# Fitting a minibinder to the edge of a G domain sheet

The surface this minibinder covered was the edge of a β-sheet, with hydrophobic side chains on both faces and helices on either side, one of them rich in lysine. It belongs to an OBG-type G domain-containing protein from the Microgenomates group.

The target sequence, possibly one domain of that protein: MPHVEKTEILIHCIDAAAENPKKIYETVRNEFKQFNPLLLNKLEIILITKTDLVSEKKLKEIIPILKKIKKEVLTYSLYNQESIAVLKQKIKDSLKAKA

The 66-residue starting binder: GPDSVRVEVRPMRNAEDGEPYDPLEISLIDPDGRIVSRVLVVDLADDPEIDALAAAVADAVLNANQ

Folding the sequences together gives this model.
Amino acid sequence: MPHVEKTEILIHCIDAAAENPKKIYETVRNEFKQFNPLLLNKLEIILITKTDLVSEKKLKEIIPILKKIKKEVLTYSLYNQESIAVLKQKIKDSLKAKA
Amino acid sequence: GPDSVRVEVRPMRNAEDGEPYDPLEISLIDPDGRIVSRVLVVDLADDPEIDALAAAVADAVLNANQ
């Protein structure tokens, strides 16, 4: 029994400073395809990290690009302690919806 | 892969008691050795309470993004 056949959730962390977040996302998905394509069907949350280190203009550019992938997109920053509580609640909501 | 990134897979551990969960971390690393993306694979097979799972996933995110 491969470990990736169990019920899993993927947290896909992309640094807000990344120059091409869509390419990074697609590169990771292609690696899943080569490594174990069962990962492609898992519930996936995209987490944009270190959002306090980039301008609001940069965030306004990358969030819509990633939201077009039609996955849950969340933001996170170490300097925003409330973002951990929000992350926990969104993870709980996503897990309940998966049932 | 066909480009300049590589994948590294390793288990993560709970720093406090070691083993209540063990998600896999898949890191995408550029040629300079920088991690450009991480994917945390959180195993729900033991099916603990939802609050414990959410806390474990949030802890894995904190550890991966220090």

The binder's third strand extended the sheet through backbone hydrogen bonds to target I9, I11 and C13. Its other strands lay against target V28, E31 and F32, while its helix covered target K88, I91, K92 and L95. All structures and shifts in binding described here came from computation, not from experiments.

## 1. L40->F, V42->W and A58->D

Together, L40->F, V42->W and A58->D were predicted to be harmful. Binder L40 and V42, on the pairing strand, had rested on target I11 and I9, and the helix residue A58 on target K88. The variant could not be placed reliably on the target, so the cause remained unclear.

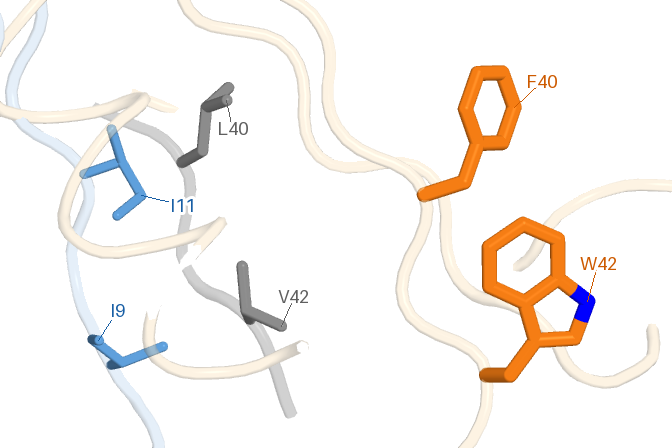
V42->W and L40->F laid onto the earlier pose near target I9 and I11, with old side chains gray, new ones orange and target residues blue. These views use one predicted model apiece and draw its polar contacts as dashes; the text goes by what most predictions agree on, which may be fewer bonds.

## 2. D43->H

The loop mutation D43->H left computed binding about level and was not kept. Aspartate had formed a salt bridge with target K6 but sat near the negatively charged target E8. Histidine hydrogen-bonded to E8 instead, perhaps offsetting the lost bridge.

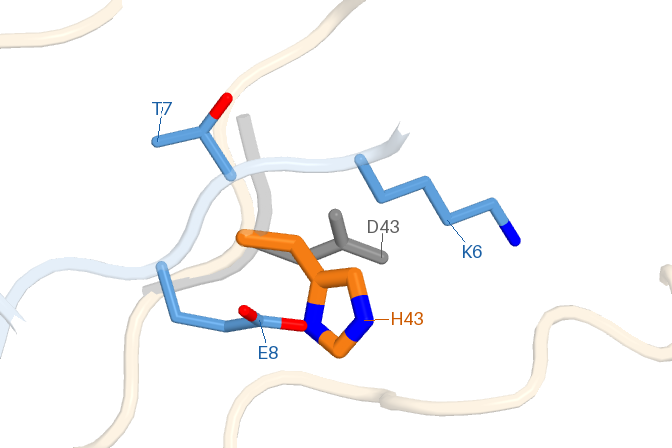
D43->H beside target K6, T7 and E8.

## 3. L44->I

Next door, L44->I was predicted to be harmless, but offered no gain and was set aside. Isoleucine preserved the backbone hydrogen bond to target T7 and the contact with target L95, while trading target E8 for I9.

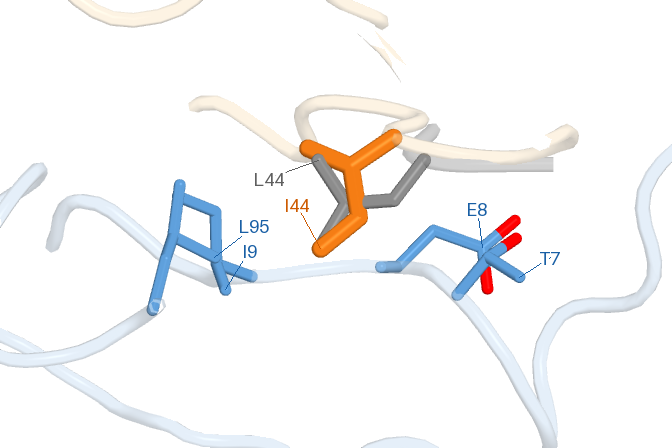
L44->I among target T7, E8, I9 and L95.

## 4. V42->M

Predicted binding was weaker with V42->M. Valine had both paired with and packed against target I9, whereas the variant had no dependable binding geometry. Short, β-branched valine suits strands, and this spot may lack room for methionine or the earlier tryptophan.

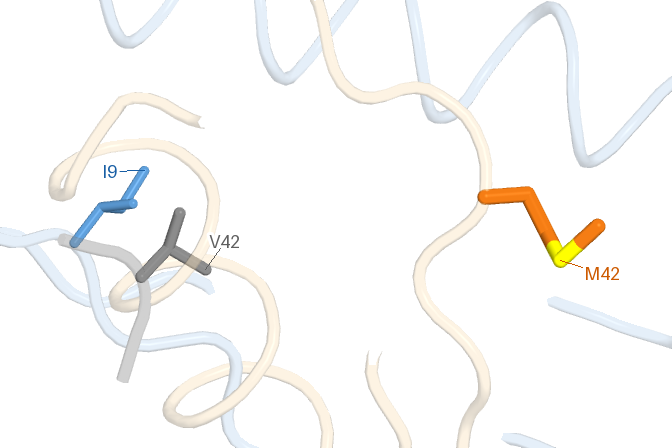
V42->M laid onto the earlier pose beside target I9.

## 5. D43->P, L44->P, I50->S and L62->A

Computed binding went up with D43->P, L44->P, I50->S and L62->A, making this the best design so far. The binder's loop lost its salt bridge to target K6 and its backbone bond to T7, but P44 settled against target K6 and E8, and binder V42 gained a backbone bond to E8. In the helix, the smaller S50 only grazed target K92 and L95, and A62 eased away from target Y76.

Prolines may have stiffened the loop in a useful shape, though no single mutation could be credited.

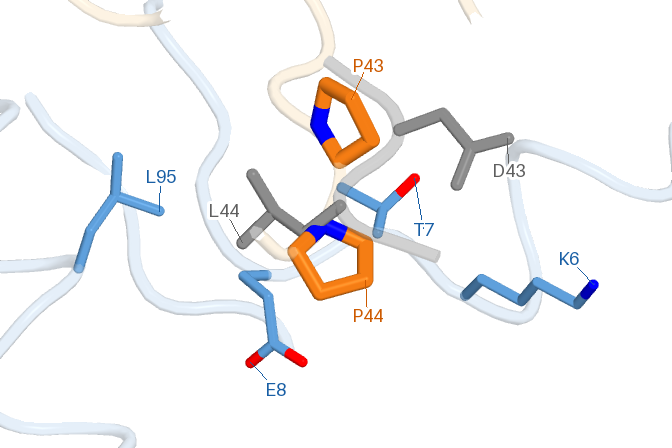
L44->P and D43->P near target K6, T7, E8 and L95.

## 6. L40->F, A55->M, V57->I and V61->H

The predicted effect of L40->F, A55->M, V57->I and V61->H was negative. Binder F40 reached target I11 and C13, and M55 met target K88. However, position 57 lost target I91, and position 61 exchanged target L47, Y76 and L87 for C13 and T49. Poorer hydrophobic packing along the helix may have outweighed the gains.

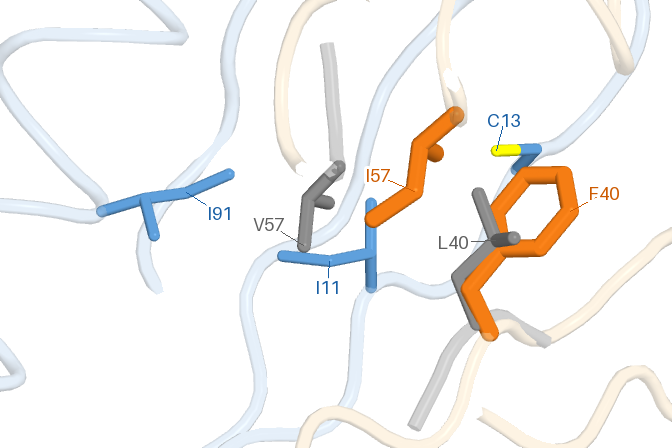
L40->F and V57->I with target I11, C13 and I91.

## 7. V7->Y

On the first strand, V7->Y was expected to make little difference. Tyrosine leaned on target F35, which valine had only brushed, but the added contact brought no clear benefit, and valine stayed.

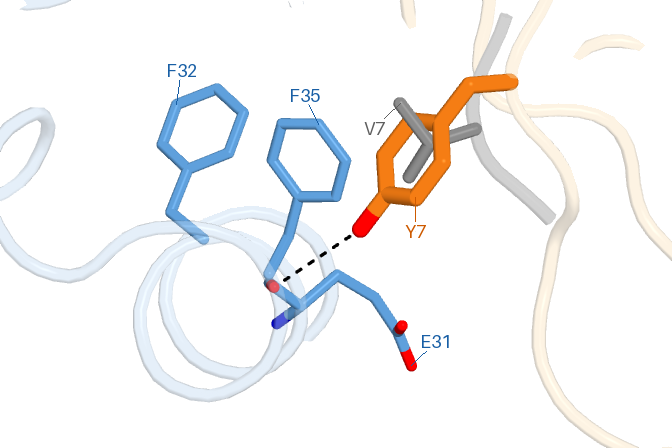
V7->Y near target E31, F32 and F35.

## 8. A54->G

Computed binding went down with A54->G. Alanine's methyl group had nestled against target I91 and K92, while glycine hardly reached the target. Lost packing and glycine's tendency to loosen helices were both plausible causes.

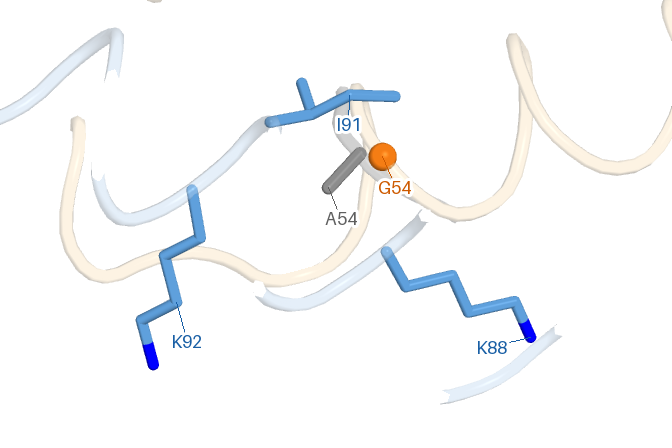
A54->G facing target K88, I91 and K92.

## 9. A55->D

One step along the helix, A55->D was expected to help and was carried forward. Alanine had skimmed target K88, and aspartate made only glancing contact with K88 and K92. Opposite charges attract without tight packing, which may explain the gain.

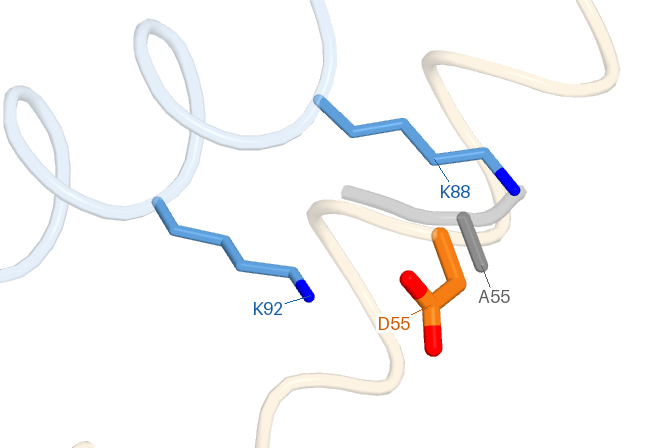
A55->D beside target K88 and K92.

## 10. M12->I

The loop mutation M12->I strengthened predicted binding and joined the best design so far. Neither residue held a steady contact with the target. Elsewhere, binder Y21 gained target H3 and K6, and binder V42 traded target I11 for L95, so the effect was presumably indirect.

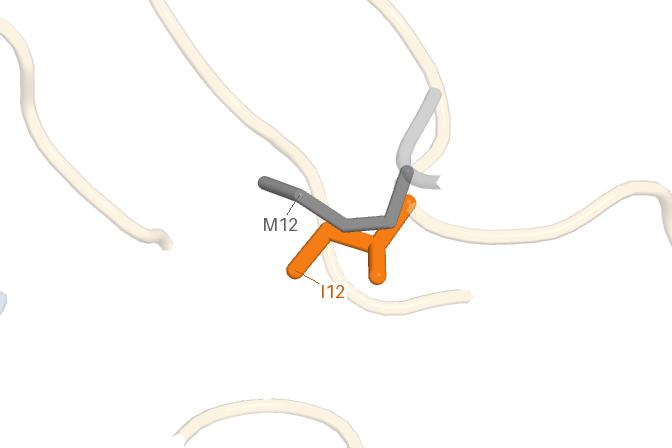
M12->I, with no target residue close enough to draw.

## 11. S37->R, L40->F and P43->Y

Combining S37->R, L40->F and P43->Y was expected to hurt. The binder adopted a different pose: R37 lay against target L95, F40 against target E8, L10 and L39, and Y43 against target C13. Losing serine's hydrogen bonds to target H12 and C13 may have contributed, but that mutation was not tested alone.

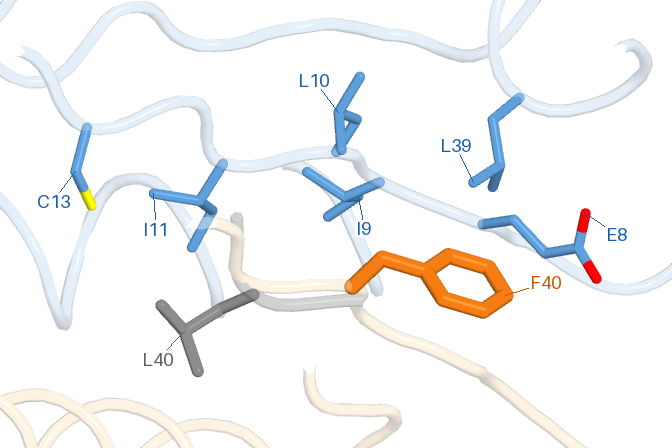
L40->F with target E8, I9, L10, I11, C13 and L39.

## 12. L24->P

On the second strand, L24->P had a negative predicted effect. Leucine had packed against target P2, whereas proline found no lasting contact. Proline also lacks a backbone NH and may have distorted the strand.

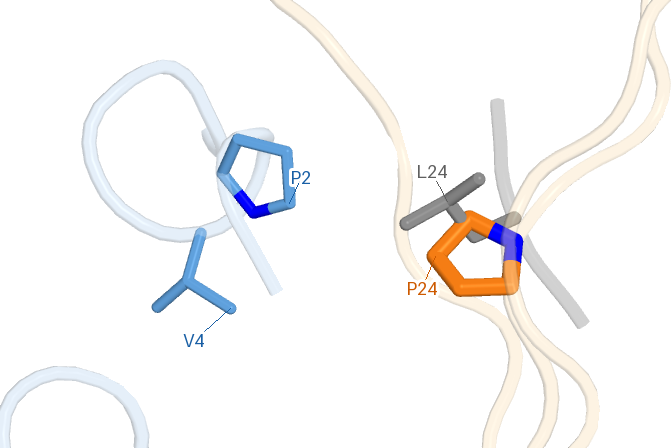
L24->P near target P2 and V4.

## 13. L24->E

Predicted binding also weakened with L24->E. Glutamate gave up target P2 and scarcely met target H3. Both substitutions removed the same contact, suggesting that leucine's hydrophobic packing mattered.

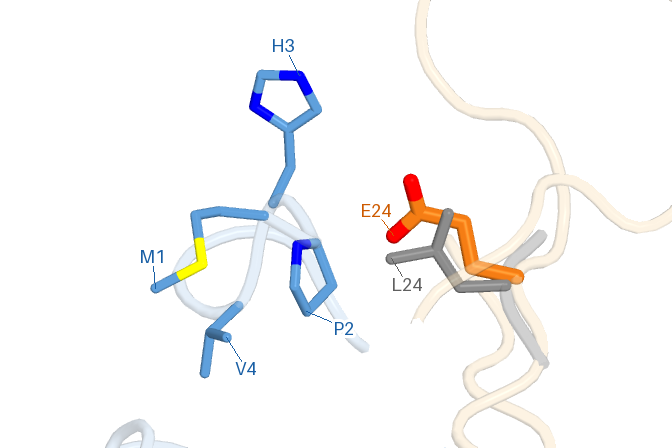
L24->E near target M1, P2, H3 and V4.

## 14. L40->Y

L40->Y was predicted to be helpful and was kept. Tyrosine retained the backbone bond to target I11 and added packing against target I11 and C13, while binder D47 gained a salt bridge to target K96.

The ring probably covered the sheet better than leucine. Phenylalanine had made the same local contacts in variant 6, but always came with other mutations, so the value of tyrosine's hydroxyl remained unknown.

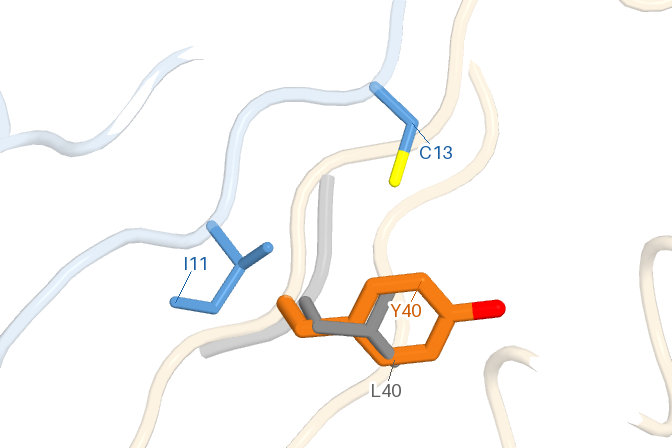
L40->Y beside target I11 and C13.

## 15. P23->I, R38->Y and D51->E

The predicted effect of P23->I, R38->Y and D51->E was positive, and all three entered the best design so far. Binder Y38 kept arginine's backbone bond to target C13 and also packed against that residue. Loop position 23 still had no stable target contact, and helix position 51 still met target K92. The new ring offered a tempting explanation, but its effect was not isolated.

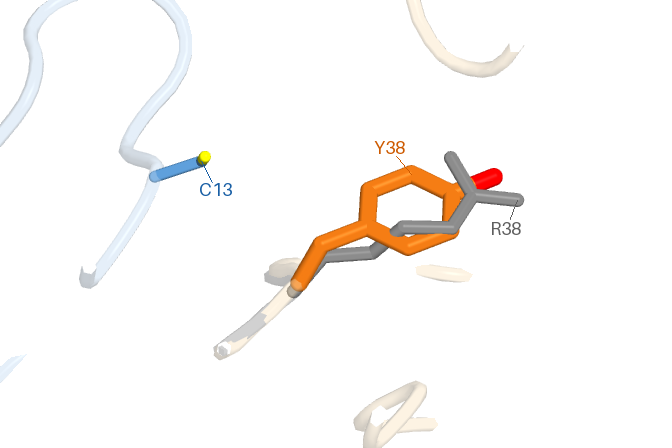
R38->Y next to target C13.

## 16. Y38->R, Y40->L, P44->L and D55->A

Computed binding fell sharply when Y38->R, Y40->L, P44->L and D55->A restored four starting residues. Binder positions 38 and 40 stopped packing against target C13, and position 55 lost the salt bridge it had by then formed with target K88. Binder L44 recovered its backbone bond to target T7, apparently too little to compensate. The individual costs could not be separated.

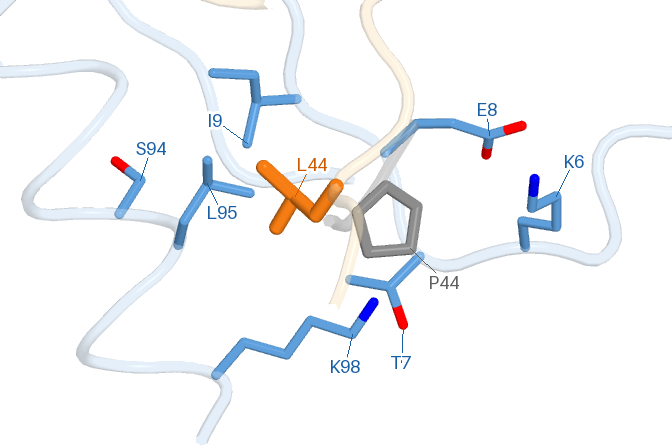
P44->L among target K6, T7, E8, I9, S94, L95 and K98.

## What this target wants from a binder

Variant 15 was the best overall, with far stronger predicted binding than the start. It carried M12->I, P23->I, R38->Y, L40->Y, D43->P, L44->P, I50->S, D51->E, A55->D and L62->A.

Its sequence: GPDSVRVEVRPIRNAEDGEPYDILEISLIDPDGRIVSYVYVVPPADDPESEALADAVADAVANANQ

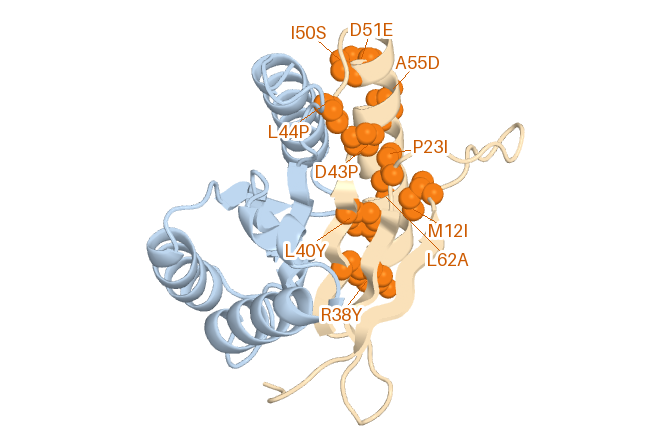
The final complex, with the target pale blue, the binder pale orange and side chains that differ from the start as orange spheres.

The predictions favored a binder strand paired with target I9, I11 and C13. Along it, the best design used S37 for hydrogen bonds, tyrosines at 38 and 40 over target C13, and compact valines at 39, 41 and 42. Of the tyrosines, only Y40 was supported by a single mutation.

On the binder's helix, they favored small A54 against target I91 and an acidic residue at 55 near target K88, with hydrophobic V57 and V61 retained. They also preferred leucine at binder position 24 and isoleucine at 12, while prolines at 43 and 44 were favored only as part of a group.

The changes to avoid, by these predictions, were methionine at 42, glycine at 54, and proline or glutamate at 24. Bulky replacements at 37 and 61 also deserve caution, although they appeared only in combinations.